Biochemist: The target is the 16S rRNA (guanine(966)-N(2))-methyltransferase RsmD from Erysipelotrichaceae: MRVVAGTLRSRKIEAVEGMDTRPTADKVKEAVFSRIGPYFQGGEMLDVYSGSGNIGIEAISRGMDHAWLNDMSPAAAKTIKRNVVNLKIEEQTKITQLSAEALLKACAQANKQFDLIYLDPPYAKQQNEALINQICALSLIKPDGLIIIESRKEDEFAEQISDMQLEKMAYYGITKISYYRRETIK

The starting design is an 88-residue minibinder: MPFEVEAGGGKLKKLEKIAFEIEEASEKLNLEELFEYVPKLLKKYGYDPNKTLEEGDYEIQKFIDEEGNEAIKVSFKSGERIILIKEN

Folding the sequences together gives this model.
Amino acid sequence: MRVVAGTLRSRKIEAVEGMDTRPTADKVKEAVFSRIGPYFQGGEMLDVYSGSGNIGIEAISRGMDHAWLNDMSPAAAKTIKRNVVNLKIEEQTKITQLSAEALLKACAQANKQFDLIYLDPPYAKQQNEALINQICALSLIKPDGLIIIESRKEDEFAEQISDMQLEKMAYYGITKISYYRRETIK
Amino acid sequence: MPFEVEAGGGKLKKLEKIAFEIEEASEKLNLEELFEYVPKLLKKYGYDPNKTLEEGDYEIQKFIDEEGNEAIKVSFKSGERIILIKEN
Repeated sequence: MRVVAGTLRSRKIEAVEGMDTRPTADKVKEAVFSRIGPYFQGGEMLDVYSGSGNIGIEAISRGMDHAWLNDMSPAAAKTIKRNVVNLKIEEQTKITQLSAEALLKACAQANKQFDLIYLDPPYAKQQNEALINQICALSLIKPDGLIIIESRKEDEFAEQISDMQLEKMAYYGITKISYYRRETIK
Repeated sequence: MPFEVEAGGGKLKKLEKIAFEIEEASEKLNLEELFEYVPKLLKKYGYDPNKTLEEGDYEIQKFIDEEGNEAIKVSFKSGERIILIKEN
């Protein structure tokens, strides 16, 4: 895997040992960031199921100030740390090895809010809607903030989940990317 | 073939079903054939062929996206769009 654009462009991101490489991961990453960027003027990012750190590292390379990179897998957490050290972005990252639910509580305890939250769990659907409800209940998403779900093409999600409104779905082979924008209703 | 469904005021789930059928057809049809097929599919879902806003619920266009890819865009009167992009 490689960083596609930004300050770390073409730098190598090492994969997690013994994990499948998804056939469209780099293509999906390019498409997502071309749409939501291509570059950022700062901001805070949360990468809930970070794997190698691929998505969160790309966000930093493209101008995000900080990324919180989390994965419950010990192998993933070790790989994230190695990639962050190799890329010399330690001061722009926070790395945790927590369940998604514990991560969200830790973010709330730290008084964190994010411009971008990325959800790519190994299993579809039922976790994502519950996590979005928890994100909203804990006030972890900023106004105009975006939650992105990477899922299987056949996975279905509600058009509105708490304060978050589904604004777009994009499909790349067997992969579905769902874009939820924070609704500012009063 | 990559595709997108964008919000506009209508129901995204109905349009998602239509977009899936278009994408399935794209496995057997090229972009030109899809351009001819999509109006026939939309008629089955109750949409009129695109003539005018008073006579039709949608417009269909071929275009080149920002990255130079050939694409088809279906634009509904209520603001929703389905976009299918030819992969290089």

What does the site look like?

Structural biologist: It includes the target's strand from Gln165 to Tyr172, neighbouring loop residues such as Lys153, Glu156 and Glu159, and a helical patch bearing Lys27 and Arg35. All structures here are computer models, and the effects on binding are predicted from them, not measured.

Biochemist: Do T52L, Q61E, L84I and E87L together make the starting design a better binder?

Structural biologist: No, a worse one, by prediction. Binder position 52 lies in a loop, 61 in strand 2, and 84 and 87 in strand 4. Neither the start nor this variant docks reliably, so contacts can't explain the decline. The start remains our working design.

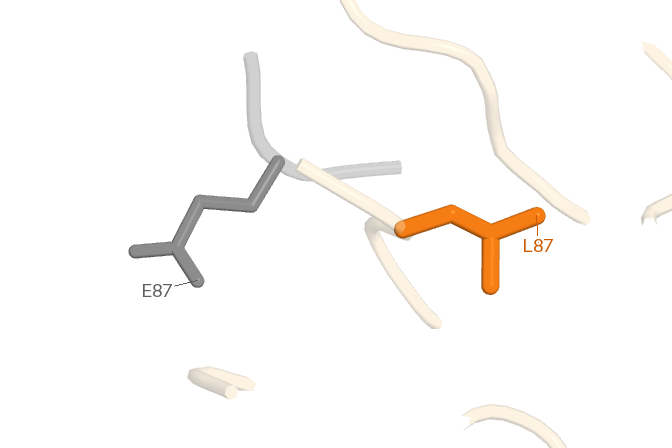
E87L, with the old binder laid onto the new pose, the old side chain gray and the new one orange; target residues, blue in other close-ups, are too distant to draw. Here and below, any dashes link polar atoms that lie close in one sampled model; the discussion ignores those that don't recur across predictions.

Biochemist: How would you describe the impact of I85R on binding?

Structural biologist: Strongly positive, the prediction says. With arginine at this strand 4 position, the binder takes up a well-defined placement. Oddly, Arg85 sits near the target's Arg35, a like charge, so that contact doesn't account for the gain. I85R enters the working design.

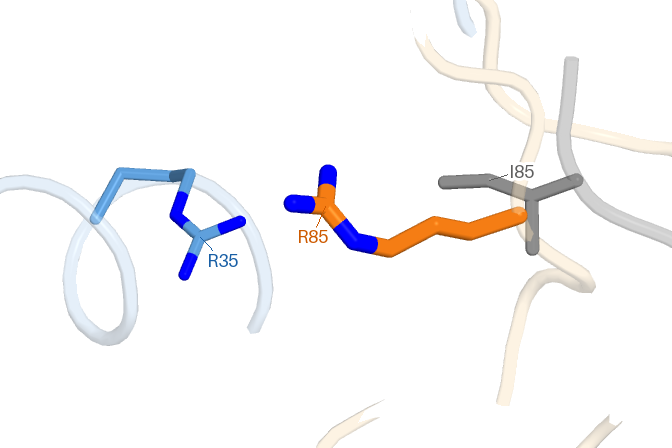
The binder's I85R substitution beside target Arg35.

Biochemist: Should I expect G10R to boost binding?

Structural biologist: No, expect a steep decline. The binder's Gly10, in a loop, just grazes target Glu159, and with arginine there the model finds no convincing placement. Glycine allows turns that other residues resist, but the contacts don't establish a cause. We keep Gly10.

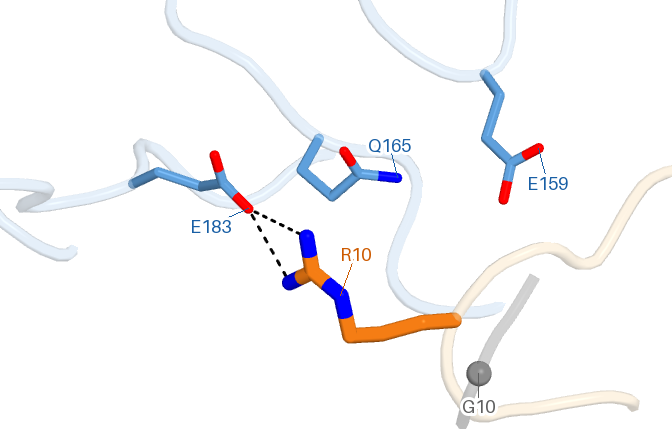
G10R with target Glu159, Gln165 and Glu183.

Biochemist: Would ordering E16Y give me a better binder than I have now?

Structural biologist: No, a far worse one is predicted. Glu16, in the binder's first helix, forms a salt bridge with target Lys176 and rests against target Met169 and Glu156. Tyrosine removes the like-charge pairing with Glu156, but also gives up the salt bridge, and the docking becomes uncertain. Glu16 stays.

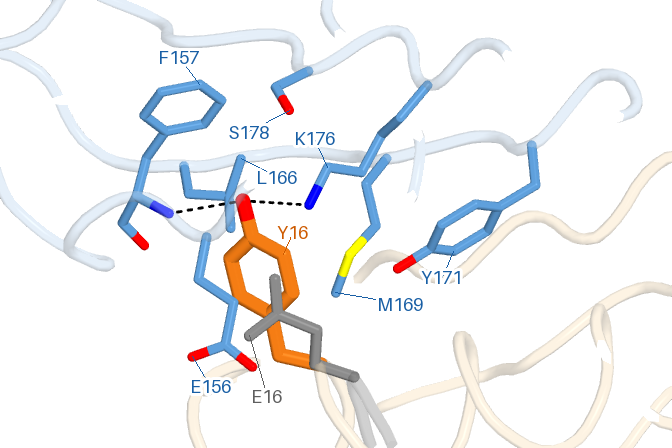
E16Y among target residues including Glu156, Met169 and Lys176.

Biochemist: What's N88R likely to do to binding?

Structural biologist: Likely nothing, as modelled. The binder's terminal Asn88 makes a backbone hydrogen bond to target Lys27. Arginine instead lies against target Glu30 and forms a salt bridge with it. That looks like an even trade, and we retain Asn88.

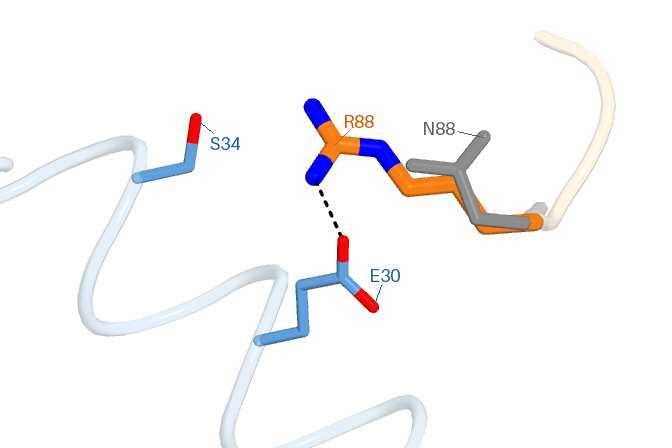
N88R with target Glu30 and Ser34.

Biochemist: Does G9A make this a better binder?

Structural biologist: No, it's predicted to be worse. The binder's loop residue Gly9 brushes target Glu167, whereas alanine brushes Glu159 and Gln165, and the binder shifts. Its backbone hydrogen bond with target Tyr171 passes from Val5 to Phe3, its Pro2 replaces Glu4 against target Tyr172, and its Glu6 leaves target Ala170. I infer that the added methyl disturbs the turn and slides the strand pairing out of register. We keep glycine.

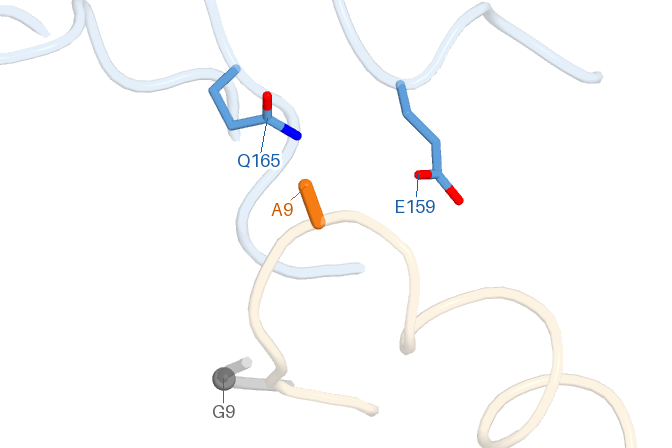
G9A near target Glu159 and Gln165, with the old binder laid onto the new pose.

Biochemist: How would you describe the impact of E16F?

Structural biologist: Very negative, in the prediction. Like tyrosine, phenylalanine at this helix position can't form the salt bridge to target Lys176, and no reliable complex emerges. Both rings fail, which suggests that the lost charge, the added bulk or both are responsible. Glu16 stays again.

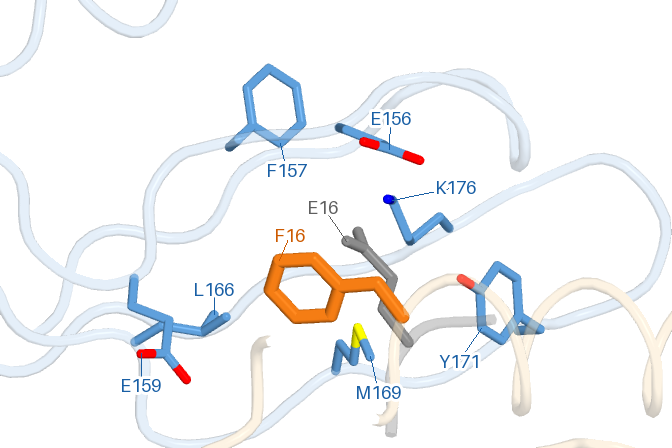
E16F among target residues including Glu156, Met169, Tyr171 and Lys176.

Biochemist: Should I expect A7Y to boost binding?

Structural biologist: No, expect a large drop. Ala7, in the binder's first strand, pairs backbone to backbone with target Met169. With tyrosine, the binder has no dependable placement. Perhaps the ring doesn't fit where the strands meet, so alanine remains.

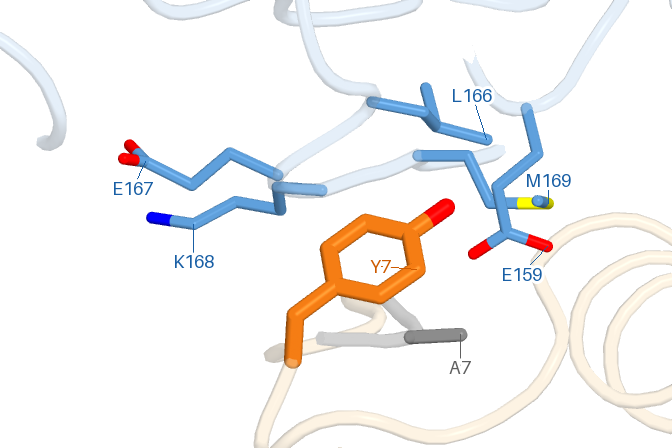
A7Y laid onto the earlier design's pose, with target Glu159 and Leu166 through Met169.

Biochemist: Would ordering R85Q give me a better binder?

Structural biologist: No, a much worse one, as computed. Glutamine removes the like charge beside target Arg35, yet the defined docking disappears. Arginine thus outperforms both a hydrophobic and a neutral polar residue at this strand 4 position, for reasons the contacts don't reveal. We keep it.

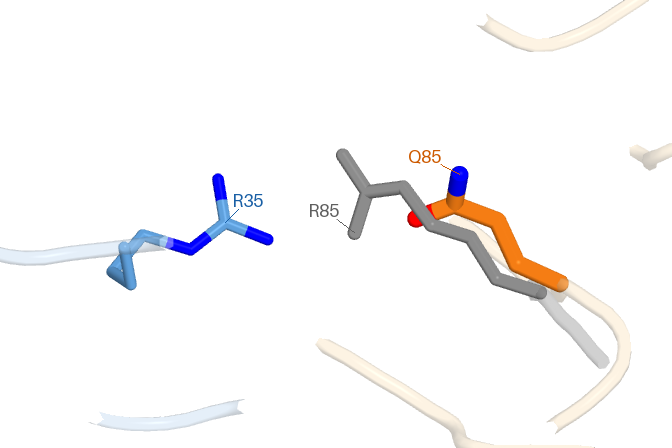
R85Q beside target Arg35.

Biochemist: What are V5W, E6I, L12V and E87Y together likely to do?

Structural biologist: Likely diminish predicted binding, and greatly. In the binder's first strand, Val5 pairs with the backbone of target Tyr171, while Glu6 forms salt bridges with target Arg35 and Lys168. Its helix residue Leu12 nestles against target Leu166, Lys168 and Met169, and its Glu87 skims target Tyr172 and Gly173. The variant can't be placed with confidence. Lost salt bridges or poorer packing are plausible causes, but no single substitution can be blamed, and none is kept.

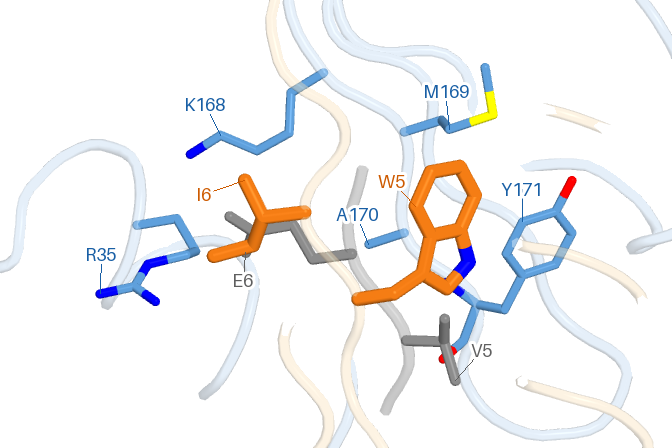
E6I and V5W laid onto the earlier design's pose, with target Arg35 and Lys168 through Tyr171.

Biochemist: Does E87L alone make this a better binder?

Structural biologist: Yes, a far better one by prediction. The strand 4 glutamate makes only glancing contact with target Tyr172 and Gly173, and leucine likewise just reaches Tyr172. Elsewhere, though, the binder's Met1 now rests on target Val28 and Tyr172, and its Glu4 gains a hydrogen bond to Tyr172. A nonpolar neighbour may suit that ring better and help the binder's N-terminus settle. E87L joins the working design, although it also belonged to the unsuccessful set made before Arg85 was present.

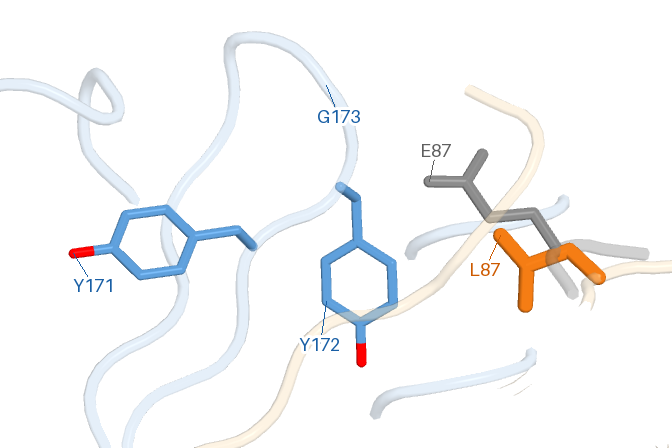
E87L with target Tyr171, Tyr172 and Gly173.

Biochemist: How would you describe the impact of A19M?

Structural biologist: Negligible, most likely, going by the model. Either residue in the binder's first helix lies against target Tyr171. With methionine, binder Lys11 gains packing against target Glu159, and binder Glu24 a salt bridge to target Lys153. However, binder Phe20 loses its contact with Tyr171, and binder Glu67 its salt bridge to target Arg35. These changes may cancel, and Ala19 stays.

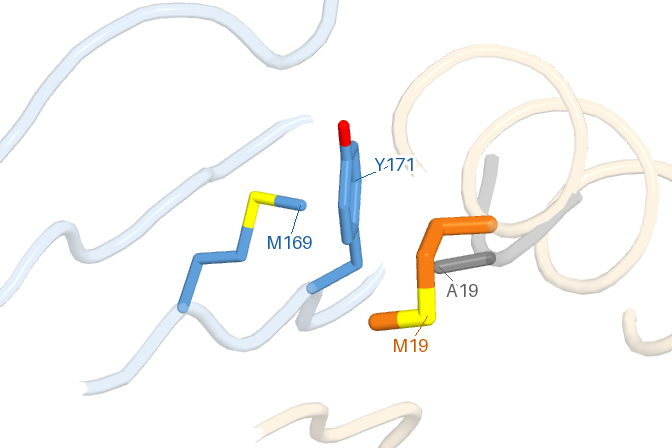
A19M with target Met169 and Tyr171.

Biochemist: Should I expect G8T, G10R, E23A and D57G together to boost binding?

Structural biologist: Yes, a boost is predicted. In the binder's first strand, Thr8 grazes target Glu167 and Lys168, as glycine did. In the following loop, Arg10 makes a backbone hydrogen bond to target Gln165, replacing a faint contact with Glu159. In the helix, Ala23 still meets target Tyr171 but gives up glutamate's salt bridge to target Lys153 and its contacts with Gly173. Binder loop position 57 has no consistent contact either way.

Meanwhile, the binder's Gly9 pairs with the backbone of target Glu167, and its Glu6 and Glu24 gain salt bridges to target Lys168 and Lys153, respectively. Its Glu16 stops packing against target Glu156. Longer strand pairing may explain the gain, but I can't credit one substitution. All four carry forward, including G10R, whose poor showing alone evidently depends on context.

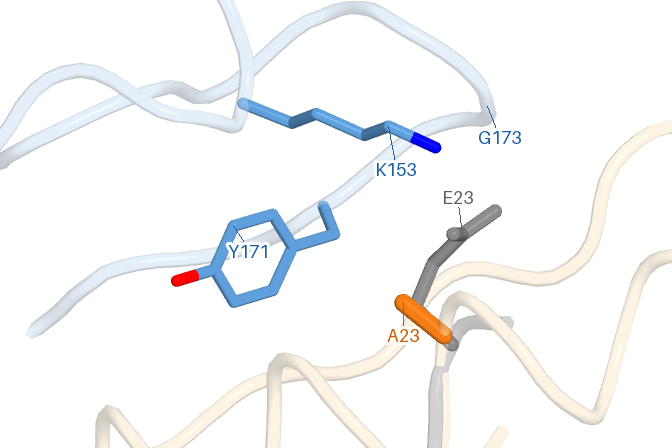
E23A with target Lys153, Tyr171 and Gly173.

Biochemist: Would ordering V5A, R10K, K11A and F20I together give me a better binder?

Structural biologist: No, expect a far worse one. The binder's Ala5 keeps the strand's backbone bond to target Tyr171, and its loop position 11 still skims target Glu159, but Lys10 lacks the bond to target Gln165. In the binder's helix, Phe20 lies against target Lys153 and Tyr171, whereas isoleucine reaches only the tyrosine. Binder Ala23 also leaves Tyr171 and binder Glu27 loses its salt bridge to Lys153, though binder Glu16 gains a hydrogen bond to Tyr171. Smaller side chains may collectively loosen this patch. We keep none.

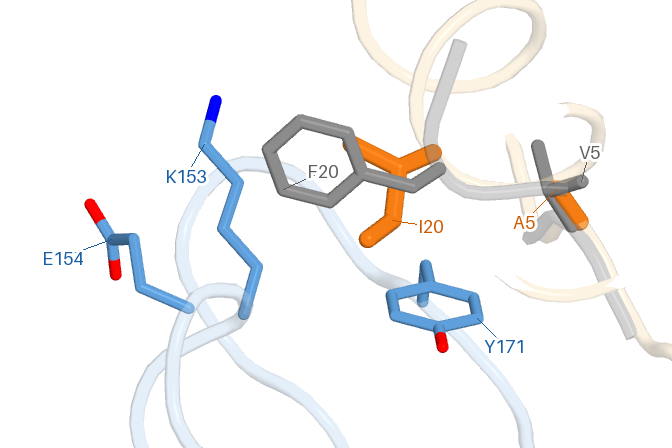
V5A and F20I with target Lys153, Glu154 and Tyr171.

Biochemist: What's K11R likely to do to binding?

Structural biologist: Likely nothing, according to the prediction. Lysine and arginine in this binder loop both make only marginal contact with target Glu159, and the charge is unchanged. Lys11 stays.

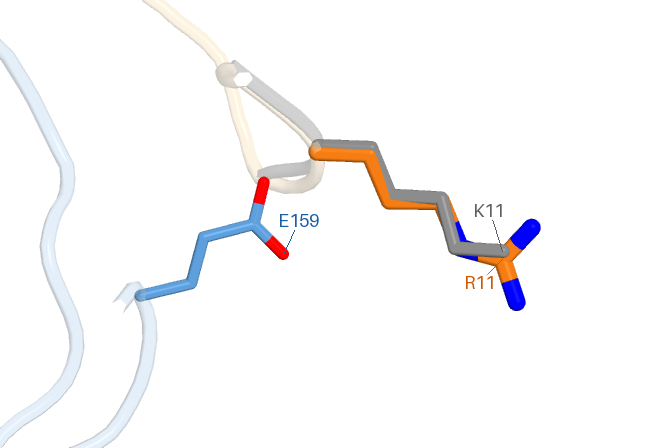
K11R beside target Glu159.

Biochemist: Which design comes out best overall?

Structural biologist: The one carrying G8T, G10R, E23A, D57G, I85R and E87L, with a confidently modelled interface and far better predicted binding than the start: MPFEVEATGRKLKKLEKIAFEIAEASEKLNLEELFEYVPKLLKKYGYDPNKTLEEGGYEIQKFIDEEGNEAIKVSFKSGERIILRKLN

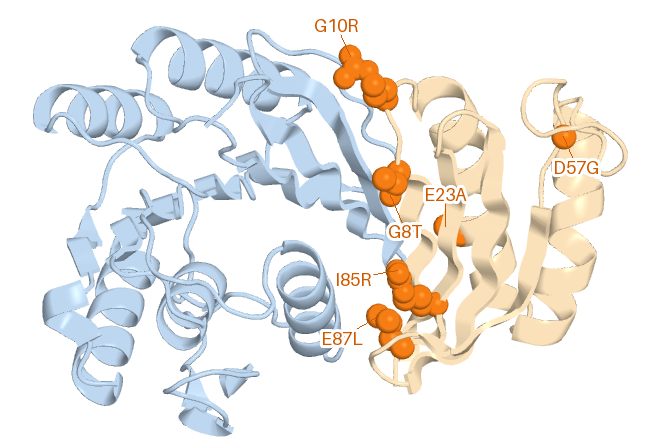
The final complex, with the target pale blue, the binder pale orange and side chains that differ from the start as orange spheres.

Biochemist: So what does this target want from a binder?

Structural biologist: The predictions favor backbone pairing of binder Val5, Ala7 and Gly9 with target Tyr171, Met169 and Glu167, keeping position 7 small and 9 a glycine. Beside that, the preferred binder helix offers nonpolar packing: Leu12 against target Leu166 and Met169, and Ala19, Phe20 and Ala23 around target Tyr171. Binder glutamates meet the target's positive charges, with 4, 6 and 67 at Arg35, 6 at Lys168, 16 at Lys176, and 24 and 27 at Lys153, though most aren't tested individually.

The clearest single gains come from arginine at binder position 85, which remains unexplained, and leucine at 87, beside target Tyr172. The predictions argue against aromatic rings at 16, tyrosine at 7, and isoleucine or glutamine at 85, and they support arginine at 10 only alongside other substitutions.